How does a binder hold a surface that is greasy in the middle and positively charged around the edge? That is the problem posed by this site on an HTH hxlR-type domain-containing protein from Alphaproteobacteria, a family of DNA-binding transcription regulators. The binder is a nanobody, a single antibody domain that reaches its target mostly through three loops, CDR1 to CDR3. Everything here is computed, not measured: the structures are models, and each outcome is a prediction read from how favourably a model rates the interface.

Target sequence, which may be one domain of the full protein: MGGRYKLHILCVLHRGPLRFGEIGRSLVKGCLGKPITPRILSRELKDMTELGLLHRKEYPVVPKRVEYSLAPRGKALLPILTEIVRWGATGAHEDILEVPQNRH
Starting nanobody, numbered sequentially along the chain shown: EVKLVESGGGLVQPGGSLRLSCAASGSISRLYLMGWYRQTPGKQRDLVADISVVGWELYGDSVKGRFTISRDNTKNTVYLQMNSLKPEDTAVYYCYGIDFDLRPYWGQGTQVTVSS

This is the structural model for those sequences.
Amino acid sequence: MGGRYKLHILCVLHRGPLRFGEIGRSLVKGCLGKPITPRILSRELKDMTELGLLHRKEYPVVPKRVEYSLAPRGKALLPILTEIVRWGATGAHEDILEVPQNRH
Amino acid sequence: EVKLVESGGGLVQPGGSLRLSCAASGSISRLYLMGWYRQTPGKQRDLVADISVVGWELYGDSVKGRFTISRDNTKNTVYLQMNSLKPEDTAVYYCYGIDFDLRPYWGQGTQVTVSS
């Protein structure tokens, strides 16, 4: 549960800062038939900020504007996670990834 | 629920080009990783190329410089442009994808044959 949203949040923030609602809308398509609730999204963003993966910025404007962006540690984590996913996909046909009938 | 459907395989002469496409059918908003493996009879599948949702590409050594992978996230489609094809590229090419829950998906494969 926690891992799937965090990876997706890292990905949607890859191109730059987003506001809470923009992140939520971007995640809806990634959650097949189950959109992320605002309560869960708020918790994930708080957790990731406390982990040093995100920056939360308030702009000095009216009405208040709050944006989230990848901190340097969050930017660095994405390629590492990608290599872990690739490693799981390319092994000696371990059950991590099902391989069609060709090895039989 | 979710199927990957390849197209674009066929017979081509050495030095020729082909473009493979693979589209995710069903309600996949985005796959984290999409790519291609290939297999010749009697051998294990080899990575050809893959590309992440943010555009990071990886190529197998034997195809680097000749093949180009790309993806269209709005269509959940990955493309493989294969140039300067050699007889050694003859194989069944399988599309694969991995979602954000790390679940794998495989296509049924498309035959590519490079022969005079």
């Amino acid at each position: 549960m926690g891992g799937r949203y965090k990876l997706h949040i890292l990905c949607v923030l890859h191109r730059g800062p987003l506001r809470f609602g923009e992140i939520g809308r971007s995640l809806v398509k990634g959650c097949l038939g189950k959109p992320i609730t605002p309560r869960i999204l708020s918790r994930e963003l708080k957790d990731m900020t406390e982990l040093g993966l995100l920056h939360r910025k308030e702009y000095p404007v009216v009405p208040k504007r709050v944006e989230y962006s990848l901190a340097p540690r969050g930017k660095a984590l994405l390629p590492i996670l990608t290599e872990i996913v690739r490693w799981g996909a390319t092994g000696a046909h371990e059950d991590i990834l099902e391989v069609p009938q060709n090895r039989h | 629920e979710v199927k990957l459907v390849e197209s674009g395989g066929g017979l081509v002469q050495p030095g020729g080009s082909l473009r493979l496409s693979c589209a995710a059918s069903g309600s996949i908003s985005r796959l984290y990783l999409m790519g291609w493996y290939r297999q010749t009879p009697g051998k294990q599948r080899d990575l050809v190329a893959d590309i992440s949702v943010v555009g990071w590409e990886l190529y197998g050594d034997s195809v680097k410089g000749r093949f180009t992978i790309s993806r269209d996230n709005t269509k959940n489609t990955v493309y493989l442009q294969m140039n300067s094809l050699k007889p050694e590229d003859t194989a069944v090419y399988y599309c694969y994808g991995i979602d954000f829950d790390l679940r794998p998906y495989w296509g049924q494969g498309t035959q590519v044959t490079v022969s005079s």

The target's Leu7, Cys11, Leu78, Pro79 and Val85 form the greasy centre, while its Arg4, Lys29 and Arg86 supply positive charge. In the starting model, the binder's Phe100 and Tyr32 cover Leu7 and Cys11, and its Trp56 covers Leu78 and Pro79. Two binder acids answer the charge: Asp50 forms a salt bridge with the target's Arg86, and Asp101 forms one with Arg4. Each mutation below is made on the current lead, which at first is this starting design.

Could Y96K, in CDR3, give the binder a tighter hold on the target? No, the predicted hold stays similar, and the lead is unchanged. Tyr96 only grazes the target's Ala89. Lys96 lies against Ala89 and its side chain hydrogen-bonds to that residue's backbone, while the modelled pose shifts. Perhaps the new polar contact does little more than make up for the lost aromatic ring.

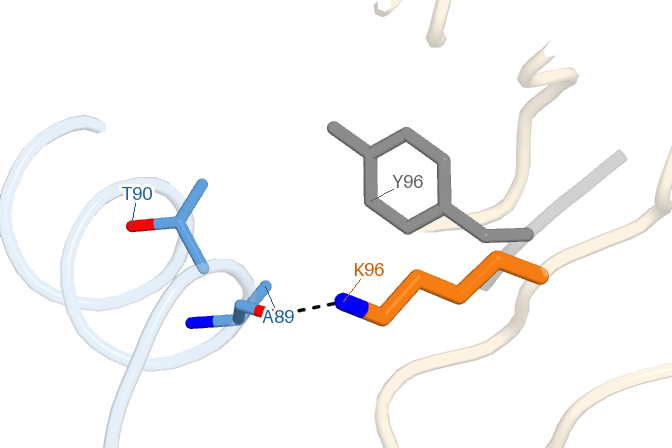
Close-up of Y96K, with the old side chain in gray, the new one in orange and the target's Ala89 and Thr90 in blue. Dashes in these pictures mark polar contacts in a single prediction; some don't hold up in repeat predictions, and the text doesn't count them.

Can L58R, in CDR2, be regarded as beneficial for engagement of the target? Yes, it is predicted to be beneficial, and it becomes the current lead. This is a surprise on charge alone, since Leu58 rests against the target's Arg86 and Arg58 sets a second positive charge beside it. The pose also shifts, however: the binder's Tyr37 and Trp106 now meet the target's His93, and Trp56 reaches Thr82. The gain may come from those contacts, because the like charges themselves don't explain it.

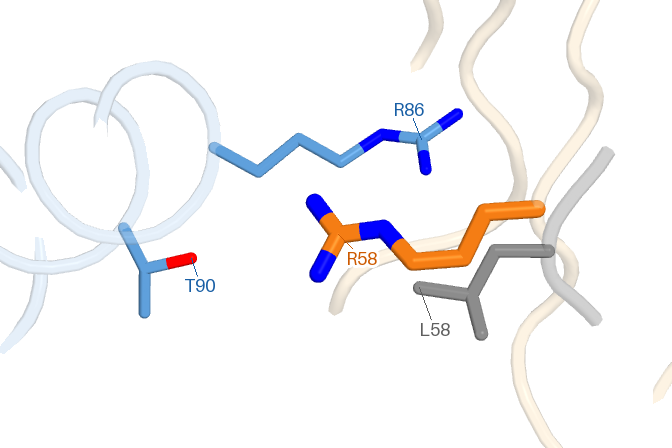
Close-up of L58R with the target's Arg86 and Thr90.

What's the verdict on S52I, also in CDR2? Favourable: binding is predicted to improve, and the mutation is carried forward. Ser52 has only a glancing contact with the target's Arg86, whereas Ile52 sits against Thr82. Elsewhere the binder's Tyr96 gains contact with Ala89, while Ile98 loses its contact there and Leu102 loses Val85. A likely reason for the gain is that a nonpolar side chain suits this spot better than serine's polar one.

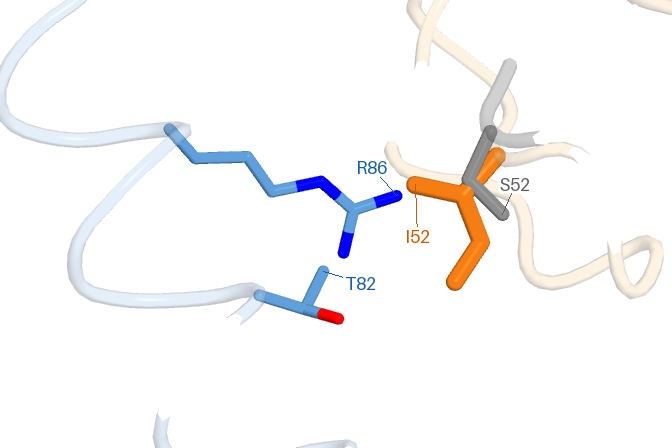
Close-up of S52I with the target's Thr82 and Arg86.

Is the I28V+D50P variant worth synthesizing if my goal is a binder predicted to hold on more tightly? No, it probably binds much worse, so the lead stays as it was. In the lead, Ile28 of CDR1 brushes the target's Gly30, Cys31 and Leu32, and Asp50 of CDR2 holds Arg86 through a salt bridge. The model can't place the variant reliably, so its new contacts can't be read. Proline has no charge to offer Arg86, which may account for much of the loss, but the two mutations are not separated here.

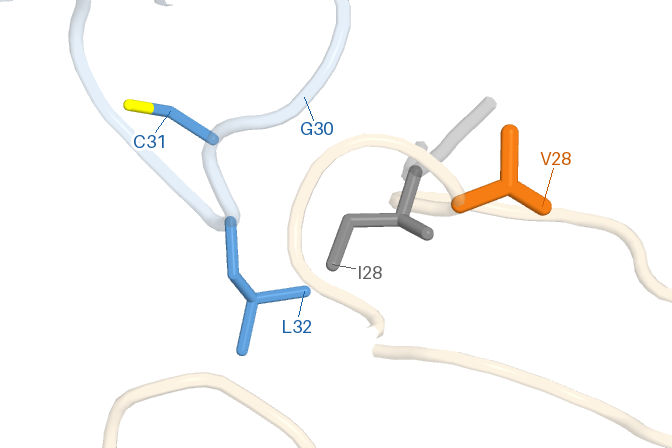
Close-up of I28V, laid onto the earlier design's pose, with the target's Gly30, Cys31 and Leu32.

Assume W56F were introduced in CDR2. Is binding to the target predicted to drop? No, it's predicted to stay level, and the lead is kept. Trp56 lies on the target's Leu78 and Pro79, and its backbone hydrogen-bonds to Arg86. Phe56 does all of this too, and the binder's Leu102 regains Val85. The smaller aromatic ring seems to be enough to cover this greasy patch.

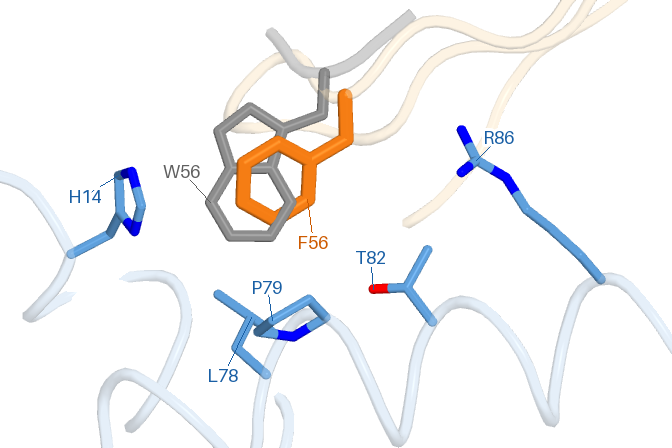
Close-up of W56F with the target's His14, Leu78, Pro79, Thr82 and Arg86.

Could S29A, in CDR1, give the binder a tighter hold on the target? No, the predicted hold stays similar, so the mutation is not kept. Ser29 just grazes the target's Lys29, while Ala29 leans on Leu32. The binder's Val2 also gains Leu32, and Leu102 gains Val85. These extra contacts bring no predicted benefit, perhaps because alanine is too small to add much.

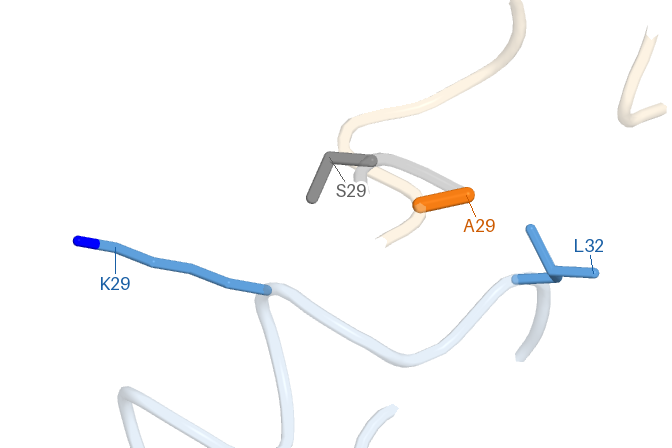
Close-up of S29A with the target's Lys29 and Leu32.

Can D50Y, in CDR2, be regarded as beneficial for engagement of the target? No, it is predicted to be detrimental, and the lead stands. Asp50 pairs its negative charge with the target's Arg86. Tyr50 still touches Arg86, adds contact with Thr82 and hydrogen-bonds to Glu83, but the salt bridge is gone. The pose shifts as well: Tyr37 gains a hydrogen bond to Arg86 and Leu102 gains Val85, while Trp56 loses its backbone hydrogen bond to Arg86, Arg58 its contact there, and Tyr96 its contact with Ala89. The simplest inference is that an uncharged side chain, even a large one, can't replace the acid.

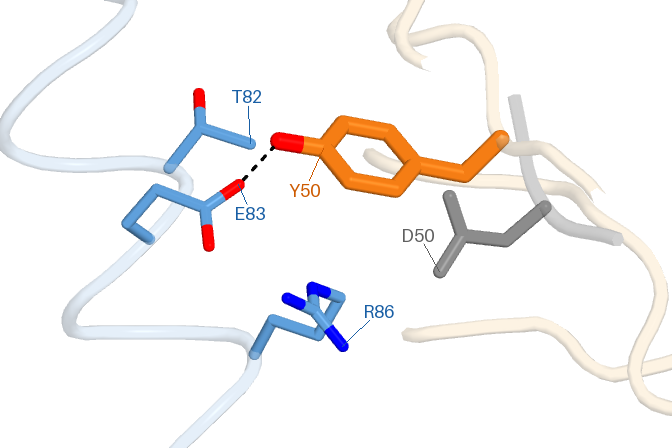
Close-up of D50Y with the target's Thr82, Glu83 and Arg86.

What's the verdict on I28L, in CDR1? Neutral. Binding is predicted to be unchanged, and the lead stays put. Ile28 brushes the target's Gly30, Cys31 and Leu32, whereas Leu28 settles against Cys31. The two side chains are equally greasy and about the same size, which probably explains why so little changes.

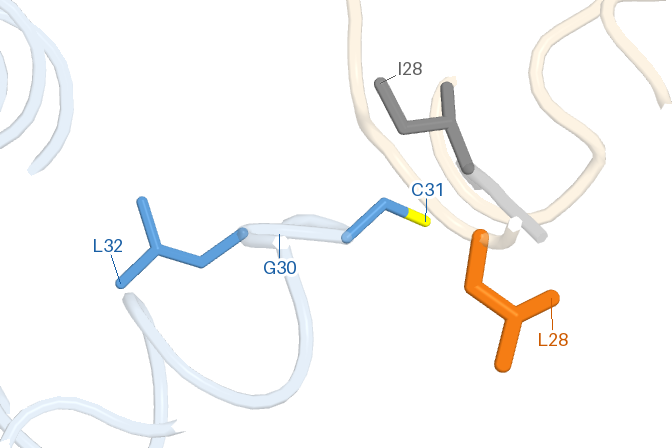
Close-up of I28L with the target's Gly30, Cys31 and Leu32.

Is the Y32F+P104K variant worth synthesizing if I'm after a stronger predicted hold? Yes, it's likely worth it: binding is predicted to improve, and both mutations join the current lead. In CDR1, Tyr32 lies over the target's Leu7, Cys11 and Val85 and hydrogen-bonds to Thr82. Phe32 gives up that bond but keeps the greasy contacts and rests on Thr82. In CDR3, Pro104 has no lasting contact, whereas the side chain of Lys104 hydrogen-bonds to the backbone of Gly88. The binder's Val2 also meets Leu32. The new lysine contact may help, but the pair was tested together, so the credit can't be divided.

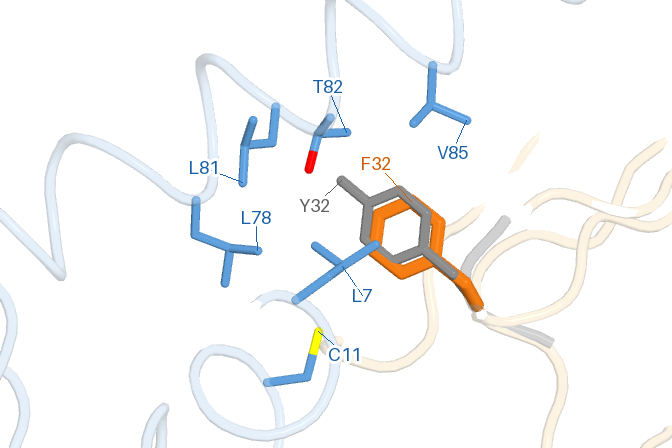
Close-up of Y32F with the target's Leu7, Cys11, Leu78, Leu81, Thr82 and Val85.

Assume W56F were introduced into this newer lead. Is binding to the target predicted to drop? No, it's predicted to stay level, as it did in the earlier background, and the lead keeps its tryptophan. Both Trp56 and Phe56 cover the target's His14, Leu78 and Pro79, and both make the backbone hydrogen bond to Arg86. Again, an aromatic ring of either size appears to serve.

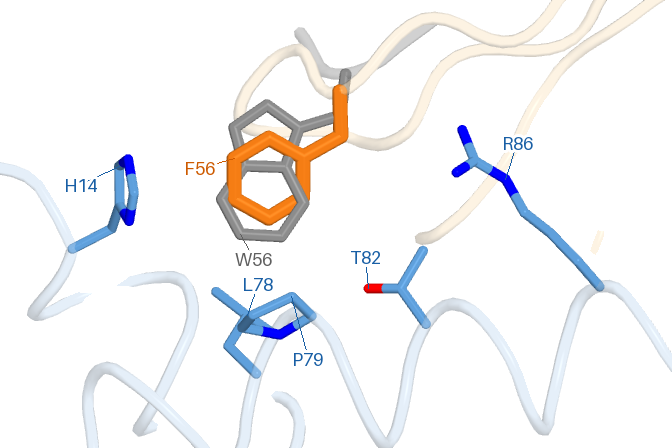
Close-up of W56F in the newer lead, with the target's His14, Leu78, Pro79, Thr82 and Arg86.

Could R30G+W56F give the binder a tighter hold on the target? No, the predicted hold stays similar, and neither mutation is adopted. Arg30, in CDR1, skims the target's Lys29 and Gly30, and Gly30 in the binder makes no lasting contact. Phe56 matches every contact of Trp56, while Val2 loses Leu32. Arg30 probably contributes little to begin with, since the target's Lys29 beside it carries the same charge.

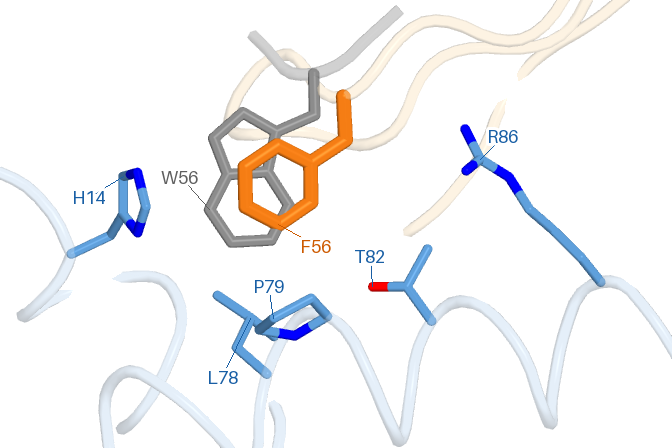
Close-up of W56F from the double variant, with the target's His14, Leu78, Pro79, Thr82 and Arg86.

Can R58K+R103K be regarded as beneficial for engagement of the target? No, it is predicted to be inconsequential, so the lead remains. In CDR2, Arg58 sits against the target's Arg86 despite the like charge. Lys58 keeps that contact and adds a salt bridge with Glu83. In CDR3, residue 103 has no steady contact as either arginine or lysine, and Val2 loses Leu32. Both swaps preserve positive charge, which may be why the result is flat.

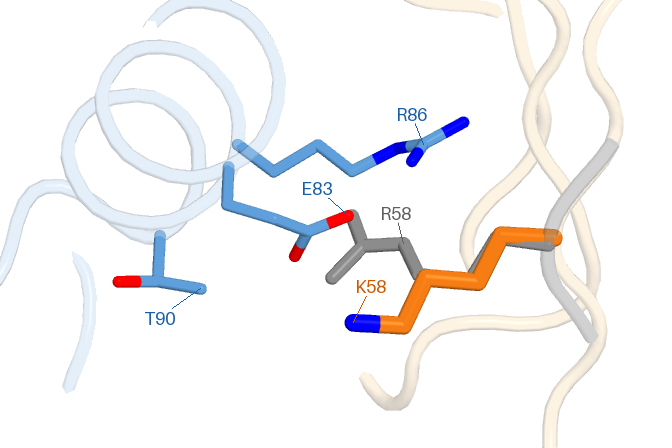
Close-up of R58K with the target's Glu83, Arg86 and Thr90.

What's the verdict on Y96S+F100I, both in CDR3? Unfavourable, with much weaker binding predicted, and the lead is retained. Phe100 fills the greasy centre against the target's Leu7, His8 and Cys11, but Ile100 keeps only His8. Tyr96 merely grazes Ala89, and Ser96 touches nothing steadily. Leu33 gains Arg86 and Val2 loses Leu32. Losing the aromatic ring at 100 is the likelier cause, given how much contact goes with it, though the pair doesn't prove it.

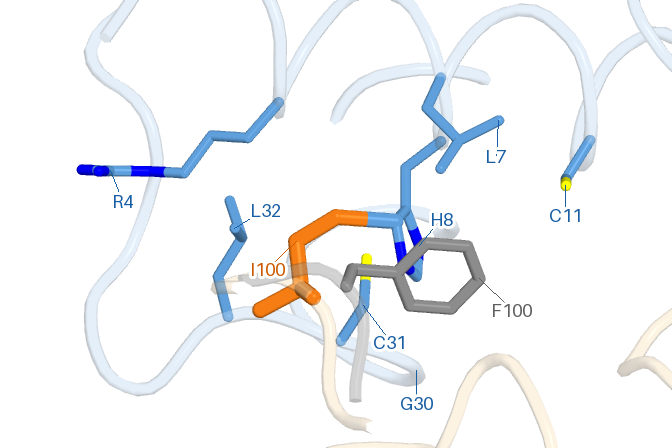
Close-up of F100I with the target's Arg4, Leu7, His8, Cys11, Gly30, Cys31 and Leu32.

Is the I98V variant, in CDR3, worth synthesizing if my goal is better predicted binding? Probably not; binding looks unchanged in the prediction, and the lead holds. Ile98 and Val98 both rest against the target's Val85, although the pose shifts and Val2 loses Leu32. The slightly smaller nonpolar side chain seems to do the same job.

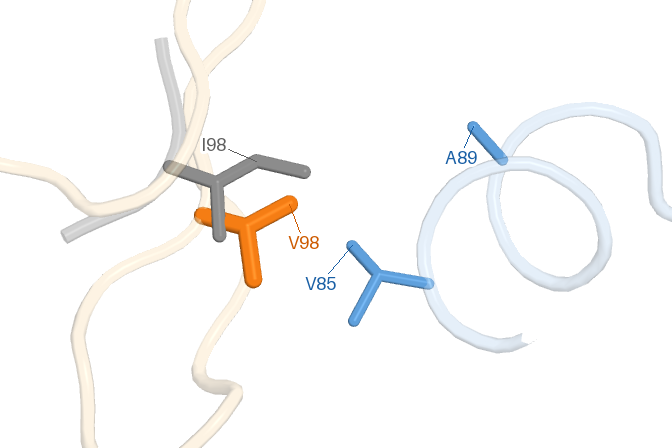
Close-up of I98V with the target's Val85 and Ala89.

Assume R30G were introduced alone in CDR1. Is binding to the target predicted to drop? No, it's predicted to stay level, and the lead isn't replaced. Arg30 only skims the target's Lys29 and Gly30, and the glycine has no lasting contact. The binder's Arg45 picks up the target's Pro100. Removing a long side chain that was hardly engaged plausibly costs little.

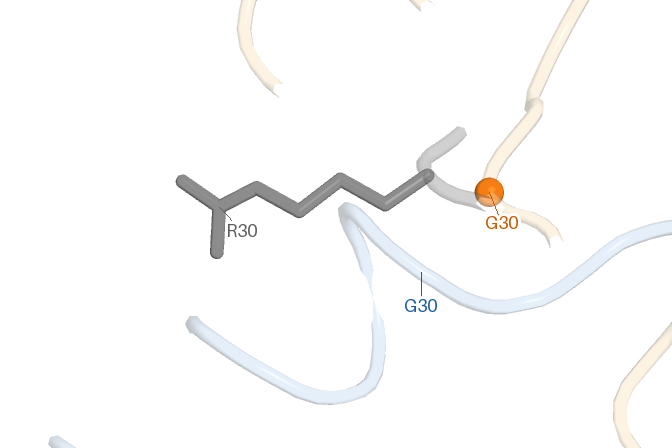
Close-up of R30G with the target's Gly30.

Could I52V, in CDR2, give the binder a tighter hold on the target? No, the predicted hold stays similar, and isoleucine is kept. Ile52 lies against the target's Thr82, while Val52 only brushes Thr82 and Arg86. Trp56 gains Thr82 and Val2 loses Leu32. Both side chains are nonpolar, which may matter more here than how closely they fit.

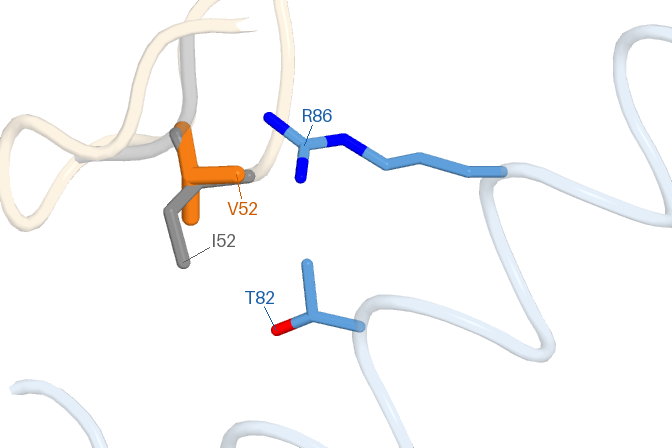
Close-up of I52V with the target's Thr82 and Arg86.

Can I52A be regarded as beneficial for engagement of the target? No, it is predicted to be inconsequential, and the lead is unaltered. Ala52 has just a light touch on the target's Thr82 and Arg86, where Ile52 sits firmly on Thr82. Trp56 gains Thr82, Leu33 gains Arg86, and Val2 loses Leu32. Even a small nonpolar side chain appears to suffice.

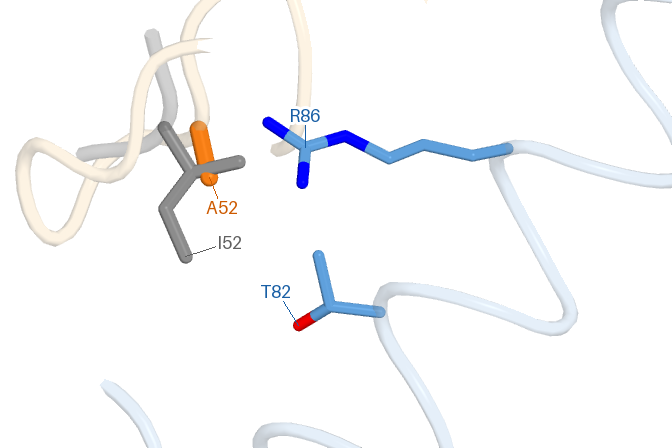
Close-up of I52A with the target's Thr82 and Arg86.

What's the verdict on R103S, in CDR3? Neutral. Binding is predicted to be unchanged, and the lead is not displaced. Neither Arg103 nor Ser103 has a steady contact with the target. Around them, the binder's Arg30 comes close to the like-charged Lys29, and Val2 loses Leu32. A position that doesn't engage the target can probably change without much effect.

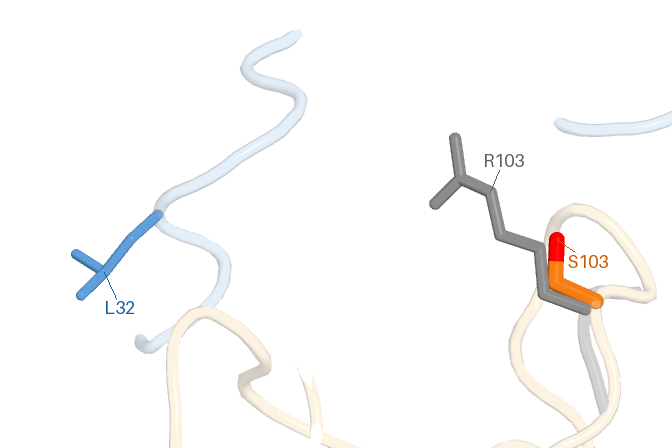
Close-up of R103S with the target's Leu32.

The overall best is therefore the lead carrying L58R, S52I, Y32F and P104K, predicted to bind far better than the starting design, with moderate confidence in its modelled interface.

Final design: EVKLVESGGGLVQPGGSLRLSCAASGSISRLFLMGWYRQTPGKQRDLVADIIVVGWERYGDSVKGRFTISRDNTKNTVYLQMNSLKPEDTAVYYCYGIDFDLRKYWGQGTQVTVSS

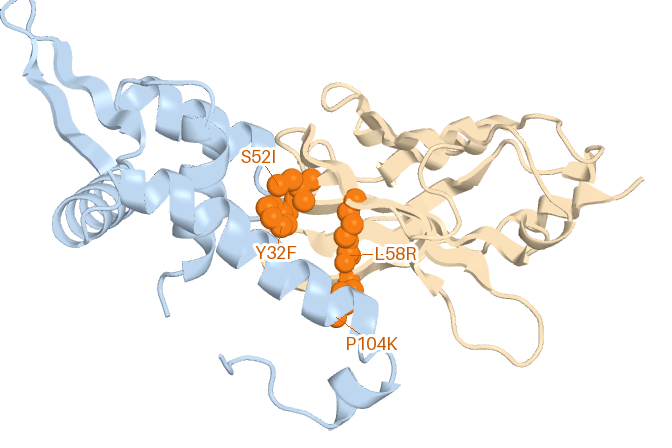
The whole final complex, with the target in pale blue, the binder in pale orange, and the side chains that differ from the start as orange spheres.

What does this target want from a binder? The predictions favor greasy, largely aromatic side chains over the centre and a negative charge facing Arg86. At position 50, aspartate is the clearest need: tyrosine is predicted to weaken binding, and proline appears in a variant predicted to fare far worse, though alongside I28V. Position 100 favors phenylalanine over the target's Leu7, His8 and Cys11; isoleucine looks poor there, with the caveat that Y96S came with it. Position 56 wants an aromatic ring, and tryptophan and phenylalanine are predicted to do equally well.

At position 52, a nonpolar side chain is preferred to serine, and its size seems to matter little. Position 98 accepts isoleucine or valine against Val85. Position 58 favors arginine over leucine, even beside Arg86, and lysine seems to serve as well, though it was tried only with R103K. Phe32 and Lys104 are favored as a pair, their separate shares unknown. Asp101, facing Arg4, and Val53 and Val54, near Cys11, look sensible to keep but were never varied.

Positions 30 and 103 seem free to change. The things to avoid are removing the acid at 50, giving up the aromatic ring at 100, and assuming that every added contact improves the prediction: several variants here gain contacts with no predicted benefit.